# Design review: a minibinder against a DUF3291 domain-containing protein

The starting design was a 76-residue minibinder that lay against its target, a DUF3291 domain-containing protein from Alphaproteobacteria, by way of three strands and its second helix. Every complex described here was modeled, and every binding outcome was predicted from those models rather than measured.

Target sequence: MHHLAVYNFNNFRVRADEPVNQGFHDRNDLNFQAAETSEGFVARSGYEGEERPESWGPQVFPRFHIDNGDGWAPATLSLWRDLTALYAFTYSAIHIEAMRNARQWFDRHTWPPYVLWWVSEGHVPTWQDGCERLEHLHDHGSSSFAFDFKTPFDPDGHRTAFDRAAVPR

Starting binder sequence: MTLEELKEEFPELLEEFEKDPEYNKLDYDADILERDGELFMILDITEKNPSDPDSDDLIDKARDKVASEFPGVEVI

Predicted complex (target, then binder):
């Protein structure tokens, strides 16, 4: 049995605590709650210095990180049952509302904003795993090691079909 | 404009882009969605050949062009 891991990463345009980023912080808890109550959610990493959930290893960032002087960047790491469950949450109304505003908060990037991969049931990926997979997706394109919704793979490592248009809203 | 019309019209725009000497340097993928009565296009634009140093400007130009062709659609 396997679970689908997703890691996403962005750079803030300015320091995390600047007023322009308040809209991100205001939405963060609601979007975590929406994910945690979504059909097919399994688990998510917390962050270092927080009690719950526990951080999945030391928090690190991919080579694309631009440090604005505070060492912070928005990133999440979570486990889902399958592509359909993750896609339904990712493009739910509450999450799209946050995405609509993302240009205010995040730098434009020329690397993938997220990466997917399969893990064995019971395995908990780390932040370092997420960084490695995102960098691999950027450097080599989609593969069974690192992929996206456009070119997904199944747990056995074969290219699979995923009809994004068929996912219920 | 309706969701069905947008799903038909976006590929037609992409056909025109493939004839354009600048826009044909890019790959385009979109998720076209309707949520709360609003149309969204989750638009991913990448380089066909990643070595071009001016691609950020071209990607911005292409994104703006798509947005201008569909004024009632929010392009994300």
């Amino acid at each position: 049995m396997h679970h689908l891991a997703v890691y996403n990463f962005n750079n803030f345009r300015v320091r995390a605590d600047e007023p322009v980023n308040q809209g991100f912080h205001d939405r963060n808890d609601l979007n975590f709650q929406a994910a945690e109550t979504s059909e097919g959610f399994v688990a998510r990493s917390g962050y270092e210095g927080e009690e719950r959930p526990e951080s999945w290893g030391p928090q690190v960032f991919p080579r694309f990180h631009i440090d604005n002087g505070d060492g912070w960047a928005p990133a999440t790491l979570s486990l889902w049952r399958d592509l359909t469950a993750l896609y339904a949450f990712t493009y739910s109304a509450i999450h799209i509302e946050a995405m609509r505003n993302a240009r205010q908060w995040f730098d434009r990037h020329t690397w993938p904003p997220y990466v997917l991969w399969w893990v064995s049931e019971g395995h908990v990926p780390t932040w370092q795993d997420g960084c490695e997979r995102l960098e691999h997706l950027h450097d080599h394109g989609s593969s069974s090691f690192a992929f996206d919704f456009k070119t997904p793979f199944d747990p056995d490592g074969h290219r699979t079909a995923f009809d994004r248009a068929a996912v219920p809203r | 404009m309706t969701l069905e019309e947008l799903k038909e019209e976006f590929p037609e725009l992409l056909e025109e882009f493939e004839k354009d000497p600048e826009y044909n340097k890019l790959d385009y993928d979109a998720d076209i969605l309707e949520r709360d009565g609003e149309l969204f296009m989750i638009l991913d634009i990448t380089e066909k050949n990643p070595s071009d140093p001016d691609s950020d400007d071209l990607i911005d130009k292409a994104r703006d062009k798509v947005a201008s062709e569909f004024p009632g659609v929010e392009v994300i």

On the binder's first strand, Asp29 and Asp31 formed salt bridges with target Arg164, and Asp31 also hydrogen-bonded to target Tyr87. Binder Leu33, Phe40, Ile42 and Ile76 covered a hydrophobic patch on the target's helices, made of Tyr91, Ile96 and Met99. Around the patch, other binder acids met basic target residues: Glu38 and Glu74 paired with Arg100, Asp44 with Lys150, and Asp60 with Arg108.

Each trial made one change to the parent sequence, meaning the best binder up to that point, and was compared with it.

## Trial 1: Arg35Leu

Binder Arg35, on the first strand, hydrogen-bonded to the backbone of target Tyr91 and lay against the like-charged target Arg169. With leucine in its place, computed binding stayed about the same, and the change was not kept.

Leu35 rested on target Ile96, while binder Glu74 lost its close packing with target Arg100. A hydrophobic contact and relief from charge repulsion may have roughly repaid the lost hydrogen bond.

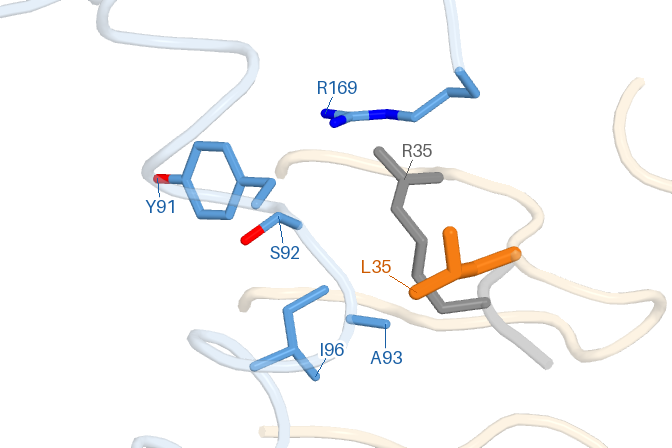
Arg35Leu is shown with the old side chain in gray, the new one in orange, and target Tyr91, Ser92, Ala93, Ile96 and Arg169 in blue. Only one of the repeated predictions is pictured each time, with dashes for its possible hydrogen bonds; the discussion ignores those that don't recur across predictions.

## Trial 2: Asp56Val

In the binder's second helix, Asp56 only grazed target Thr110. Computed binding went up when it became valine, and Val56 entered the parent sequence.

The valine settled against Arg108, His109 and Thr110 in a target loop, and neighboring binder Asp57 gained a salt bridge with Arg108. Farther away, binder Ile42 lost contact with target Met99. A compact nonpolar side chain probably suited this spot because it could lie on the loop without the cost of stripping water from a carboxylate.

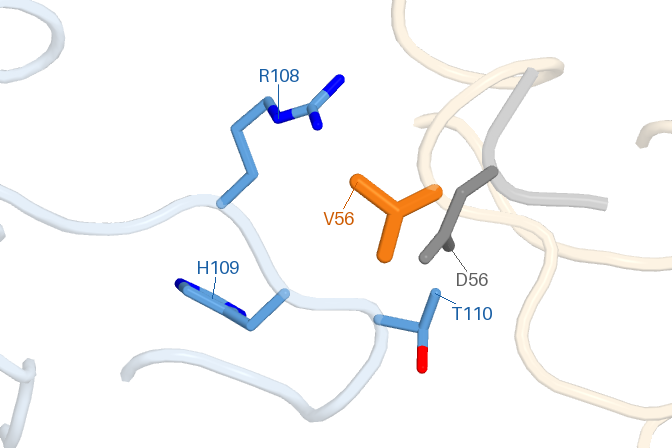
Asp56Val is shown beside target Arg108, His109 and Thr110.

## Trial 3: Glu34Lys

Glu34, on the binder's first strand, had no lasting contact with the target. Reversing its charge left computed binding essentially level, so the glutamate stayed.

Lys34 found no partner either, which probably explains the indifference. Binder Phe40 lost contact with target Arg100 at no evident cost.

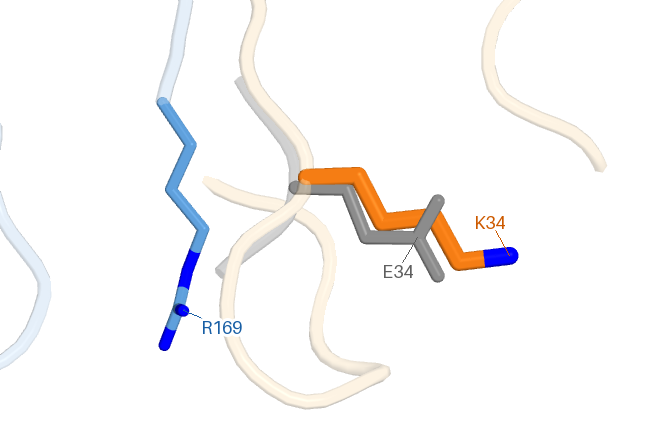
Glu34Lys is shown with target Arg169.

## Trial 4: Glu38Val

From the second strand, binder Glu38 formed a salt bridge with target Arg100. Valine made little difference to computed binding and was not carried forward.

Val38 did not engage the target consistently, although binder Ile42 and Ile76 both gained contact with target Ile96. Either that packing offset the lost salt bridge, or the bridge was worth little because binder Glu74 also paired with Arg100.

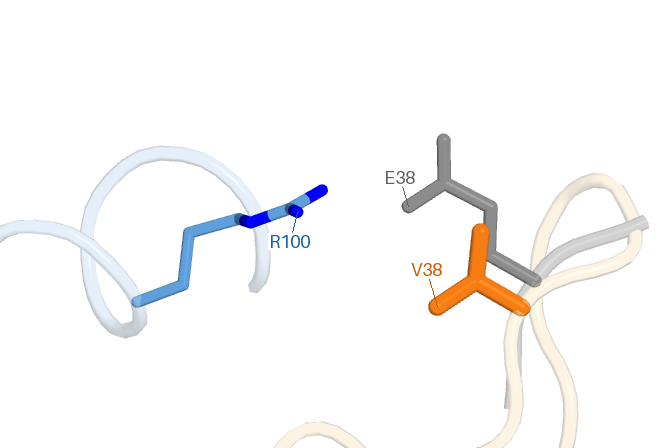
Glu38Val is shown with target Arg100.

## Trial 5: Asp44Asn

Binder Asp44, on the second strand, had paired with target Lys150 in the starting design but only brushed it in the parent sequence. With asparagine, computed binding went up sharply. Asn44 was carried forward alongside Val56.

The asparagine itself made only faint contact with target Pro113, but the interface shifted around it. Binder Tyr28 gained a backbone hydrogen bond to target Lys150, and binder Asp31 now touched and hydrogen-bonded to target Tyr91. On the other side of the ledger, binder Glu38 lost its bridge to target Arg100, and binder Val56 and Asp60 eased away from target Thr110 and Arg108, respectively. Asparagine is nearly the same size as aspartate, so the likely benefit was the removal of a poorly compensated charge, which may have let the first strand seat better.

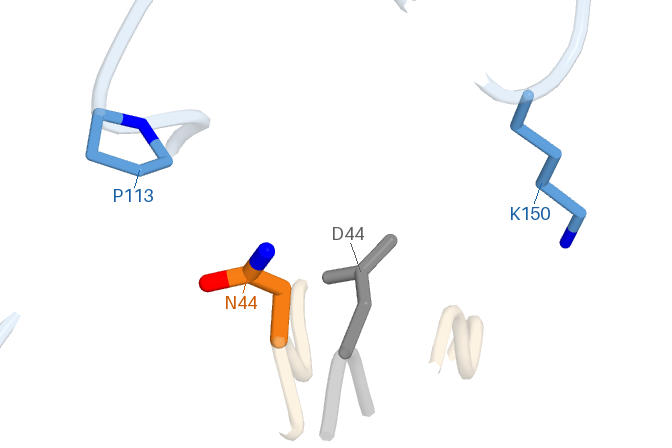
Asp44Asn is shown with target Pro113 and Lys150.

## Trial 6: Arg35Leu

In the parent sequence carrying Asp44Asn/Asp56Val, binder Arg35 still hydrogen-bonded to the backbone of target Tyr91. Computed binding again hardly moved with leucine, and arginine was retained.

As in trial 1, Leu35 leaned on target Ile96. The agreement across both backgrounds suggests that the polar and hydrophobic contacts were of similar value here.

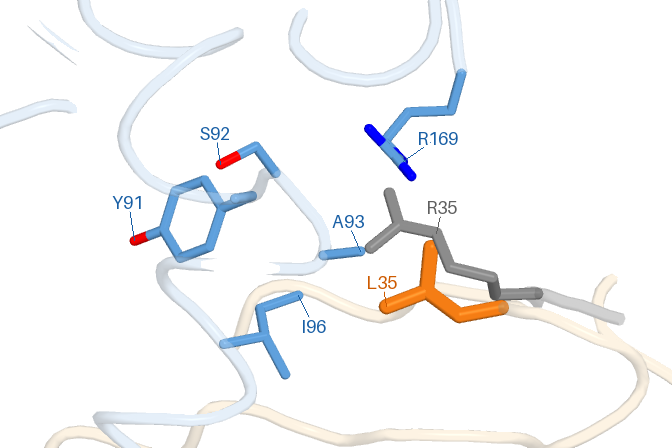
Arg35Leu is shown among target Tyr91, Ser92, Ala93, Ile96 and Arg169.

## Trial 7: Asp57Pro

Asp57, in the binder's second helix, held a salt bridge with target Arg108. Proline sent computed binding far down, and the change was dropped.

Pro57 made no persistent contact with the target, and adjacent Val56 came away from target His109. Proline lacks both the charge and the backbone amide hydrogen of aspartate, so it may have distorted the helix as well as removing the bridge.

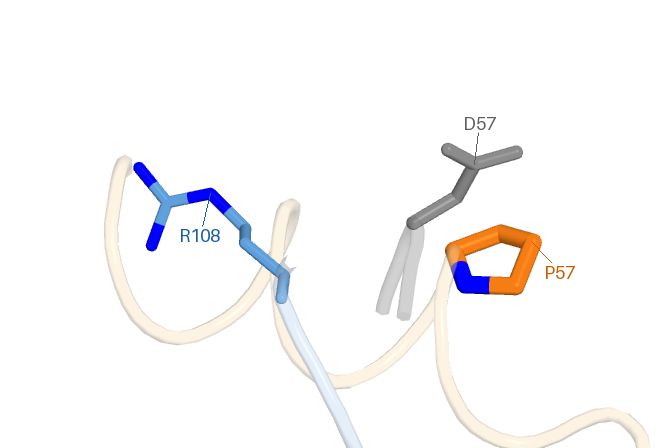
Asp57Pro is shown with target Arg108.

## Trial 8: Asp29Lys

On the first strand, binder Asp29 lay against target Lys150 and paired with target Arg164. Computed binding fell steeply with lysine, so the aspartate remained.

Lys29 formed a new salt bridge with target Asp148 and still touched Lys150, while binder Asn44 drew closer to target Pro113. However, the Arg164 bridge was gone, as was the backbone hydrogen bond from binder Tyr28 to Lys150. The new pairing apparently could not make up for those losses and for a positive charge placed near basic target residues.

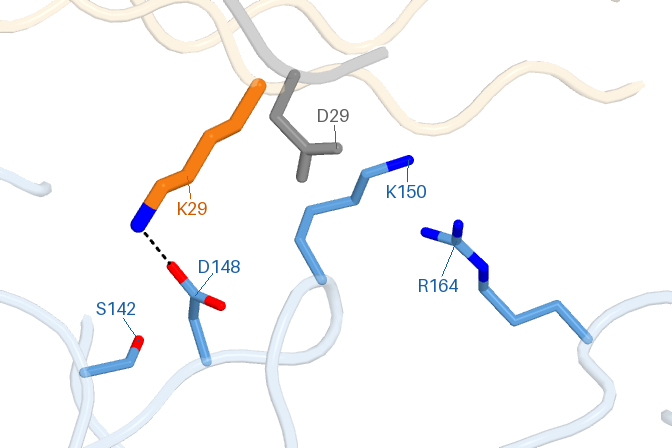
Asp29Lys is shown with target Ser142, Asp148, Lys150 and Arg164.

## Trial 9: Ile59Tyr

Binder Ile59, in the second helix, rested on target Thr110. Substituting tyrosine brought a large drop in computed binding, and isoleucine was kept.

Tyr59 reached target Arg108 as well as Thr110, and binder Glu47 gained a hydrogen bond to Thr110, but binder Val56 lost touch with target His109. These contacts do not explain so large a drop. One possibility is that the ring was too bulky for the space between helix and loop.

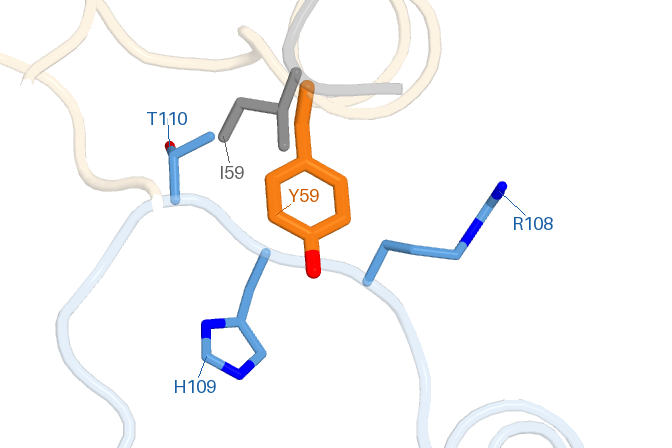
Ile59Tyr is shown beside target Arg108, His109 and Thr110.

## Trial 10: Glu34Lys

By this point, binder Glu34 made a backbone hydrogen bond to target Arg169. Computed binding went neither appreciably up nor down with lysine, and the parent sequence stood.

Lys34 kept the same bond. Because the contact used the main chain, the identity of the side chain probably mattered little, consistent with trial 3.

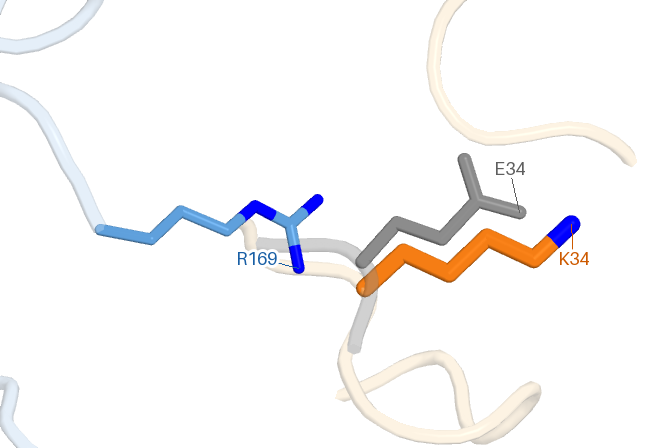
Glu34Lys is shown near target Arg169.

## Trial 11: Tyr28Phe

Binder Tyr28, on the first strand, hydrogen-bonded through its backbone to target Lys150. Removing its hydroxyl left computed binding about where it was, and the change was not adopted.

Phe28 preserved the backbone bond, so the hydroxyl appeared dispensable. Elsewhere, binder Glu47 gained a hydrogen bond to target Thr110, and binder Pro50 lost contact with target Asp139.

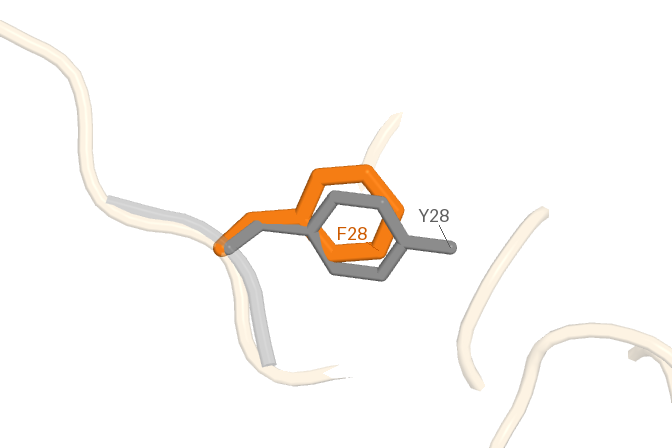
Tyr28Phe is shown alone, with no target residue close enough to be drawn.

## Trial 12: Glu47Asn

Glu47, on the binder's second strand, sat against target Thr110, and their backbones shared a hydrogen bond. Computed binding went down with asparagine, so Glu47 was retained.

Asn47 had no stable hold on the target. Binder Thr46, Val56 and Asp57 also lost their respective contacts with target Thr110, His109 and Arg108. New contacts from binder Glu38, Asn44 and Ser55 to target Arg100, Pro113 and Thr110 evidently did not compensate. Asparagine is shorter and generally less suited to strands, and it may have disturbed the backbone pairing that aligned this region with the target loop.

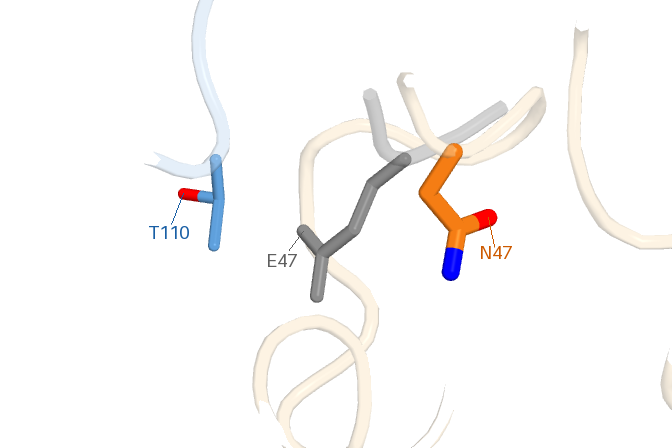
Glu47Asn is shown with target Thr110.

## Trial 13: Leu33Trp

Binder Leu33, on the first strand, contacted target Tyr91. With the much larger tryptophan, computed binding held roughly steady, and leucine stayed.

Trp33 spread across target Tyr87, Tyr91 and Arg169, and binder Glu47 gained a hydrogen bond to target Thr110. There seemed to be room for the ring, but leucine may already have supplied most of the useful packing.

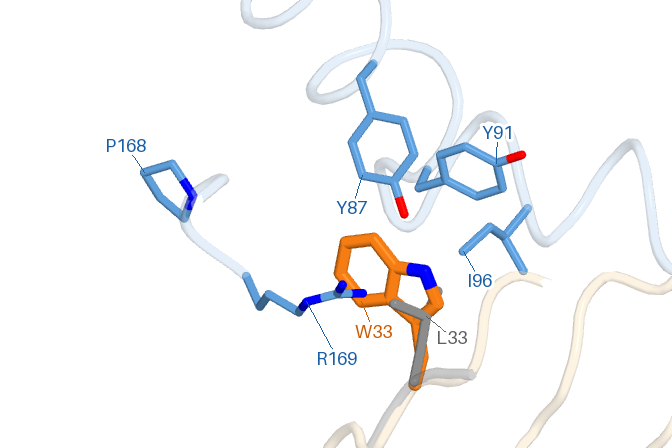
Leu33Trp is shown among target Tyr87, Tyr91, Ile96, Pro168 and Arg169.

## Trial 14: Ile42Phe

In this parent sequence, binder Ile42 on the second strand touched target Tyr91 and Met99. Phenylalanine produced no clear shift in computed binding and was not kept.

Phe42 held those contacts and added target Ile96, while binder Glu74 fitted less closely against target Arg100. As at position 33, enlarging an already hydrophobic residue seemed to offer little net benefit.

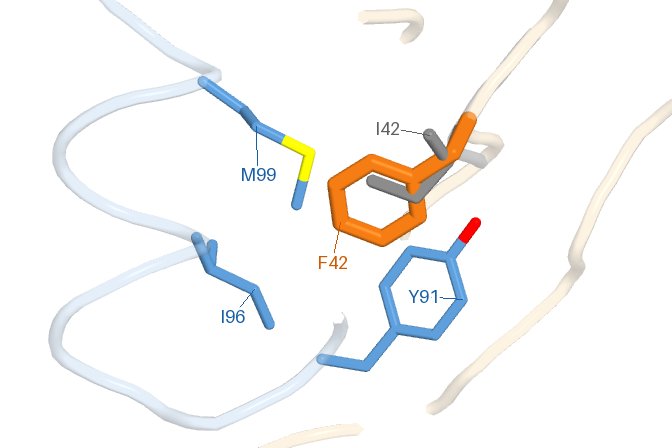
Ile42Phe is shown with target Tyr91, Ile96 and Met99.

## Trial 15: Asp54Gln

Binder Asp54, in the loop before the second helix, made only glancing contact with target Thr110. Glutamine raised computed binding and joined the parent sequence.

Gln54 touched Thr110 just as lightly, but binder Glu47 gained hydrogen bonds to target Thr110 and His138. Removing a nearby negative charge may have helped Glu47 take up that position. The Thr110 bond had also appeared in trials 9, 11 and 13 without a gain, so it is unlikely to be the whole explanation.

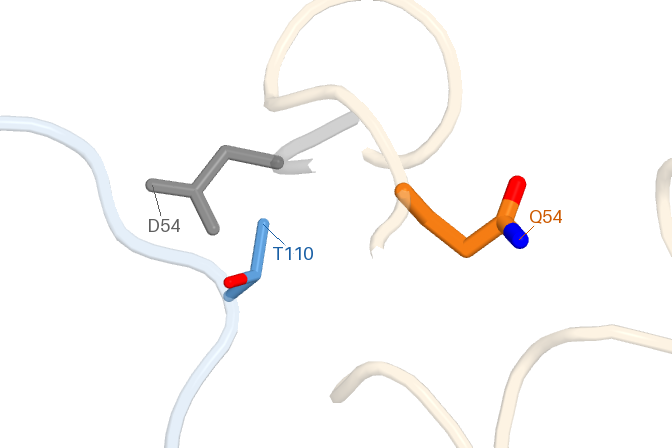
Asp54Gln is shown with target Thr110.

## The best design and what the target wants

The best design carried Asp44Asn/Asp54Gln/Asp56Val. Its computed binding was far above that of the starting design, and its interface was predicted with confidence.

Final binder sequence: MTLEELKEEFPELLEEFEKDPEYNKLDYDADILERDGELFMILNITEKNPSDPQSVDLIDKARDKVASEFPGVEVI

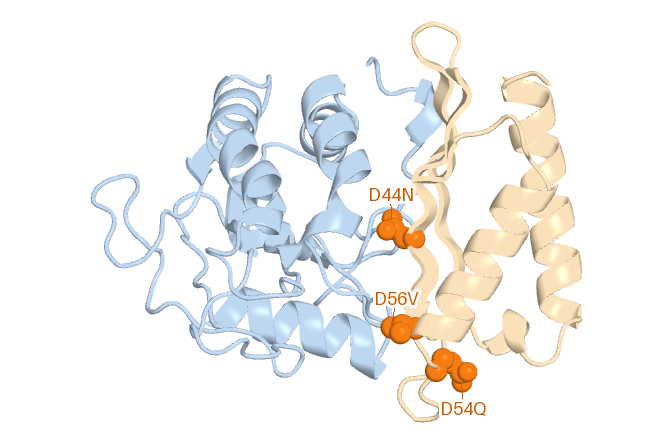
The whole final complex is shown with the target in pale blue, the binder in pale orange, and the side chains that differ from the start as orange spheres.

The predictions favor a hydrophobic center, with binder positions 33, 40, 42 and 76 covering target Tyr91, Ile96 and Met99. Leucine at 33 and isoleucine at 42 sufficed, and aromatic replacements added nothing clear. Around that center, they favor acids with well-placed partners, notably binder Asp29 facing target Arg164 and binder Asp57 facing target Arg108. Binder Asp31, Asp60 and Glu74 made similar pairings but were never varied.

Along the target loop from Arg108 to Thr110, the models favor a binder with compact nonpolar side chains at 56 and 59, and glutamate at 47 with its backbone paired to Thr110. Where a binder aspartate only skimmed the target, they prefer a neutral residue: asparagine at 44 above all, glutamine at 54 and valine at 56. Positions 28, 34, 35 and 38 tolerated the replacements tried. The changes to avoid, on these predictions, are a positive charge at 29, asparagine at 47, proline at 57 and a bulky ring at 59.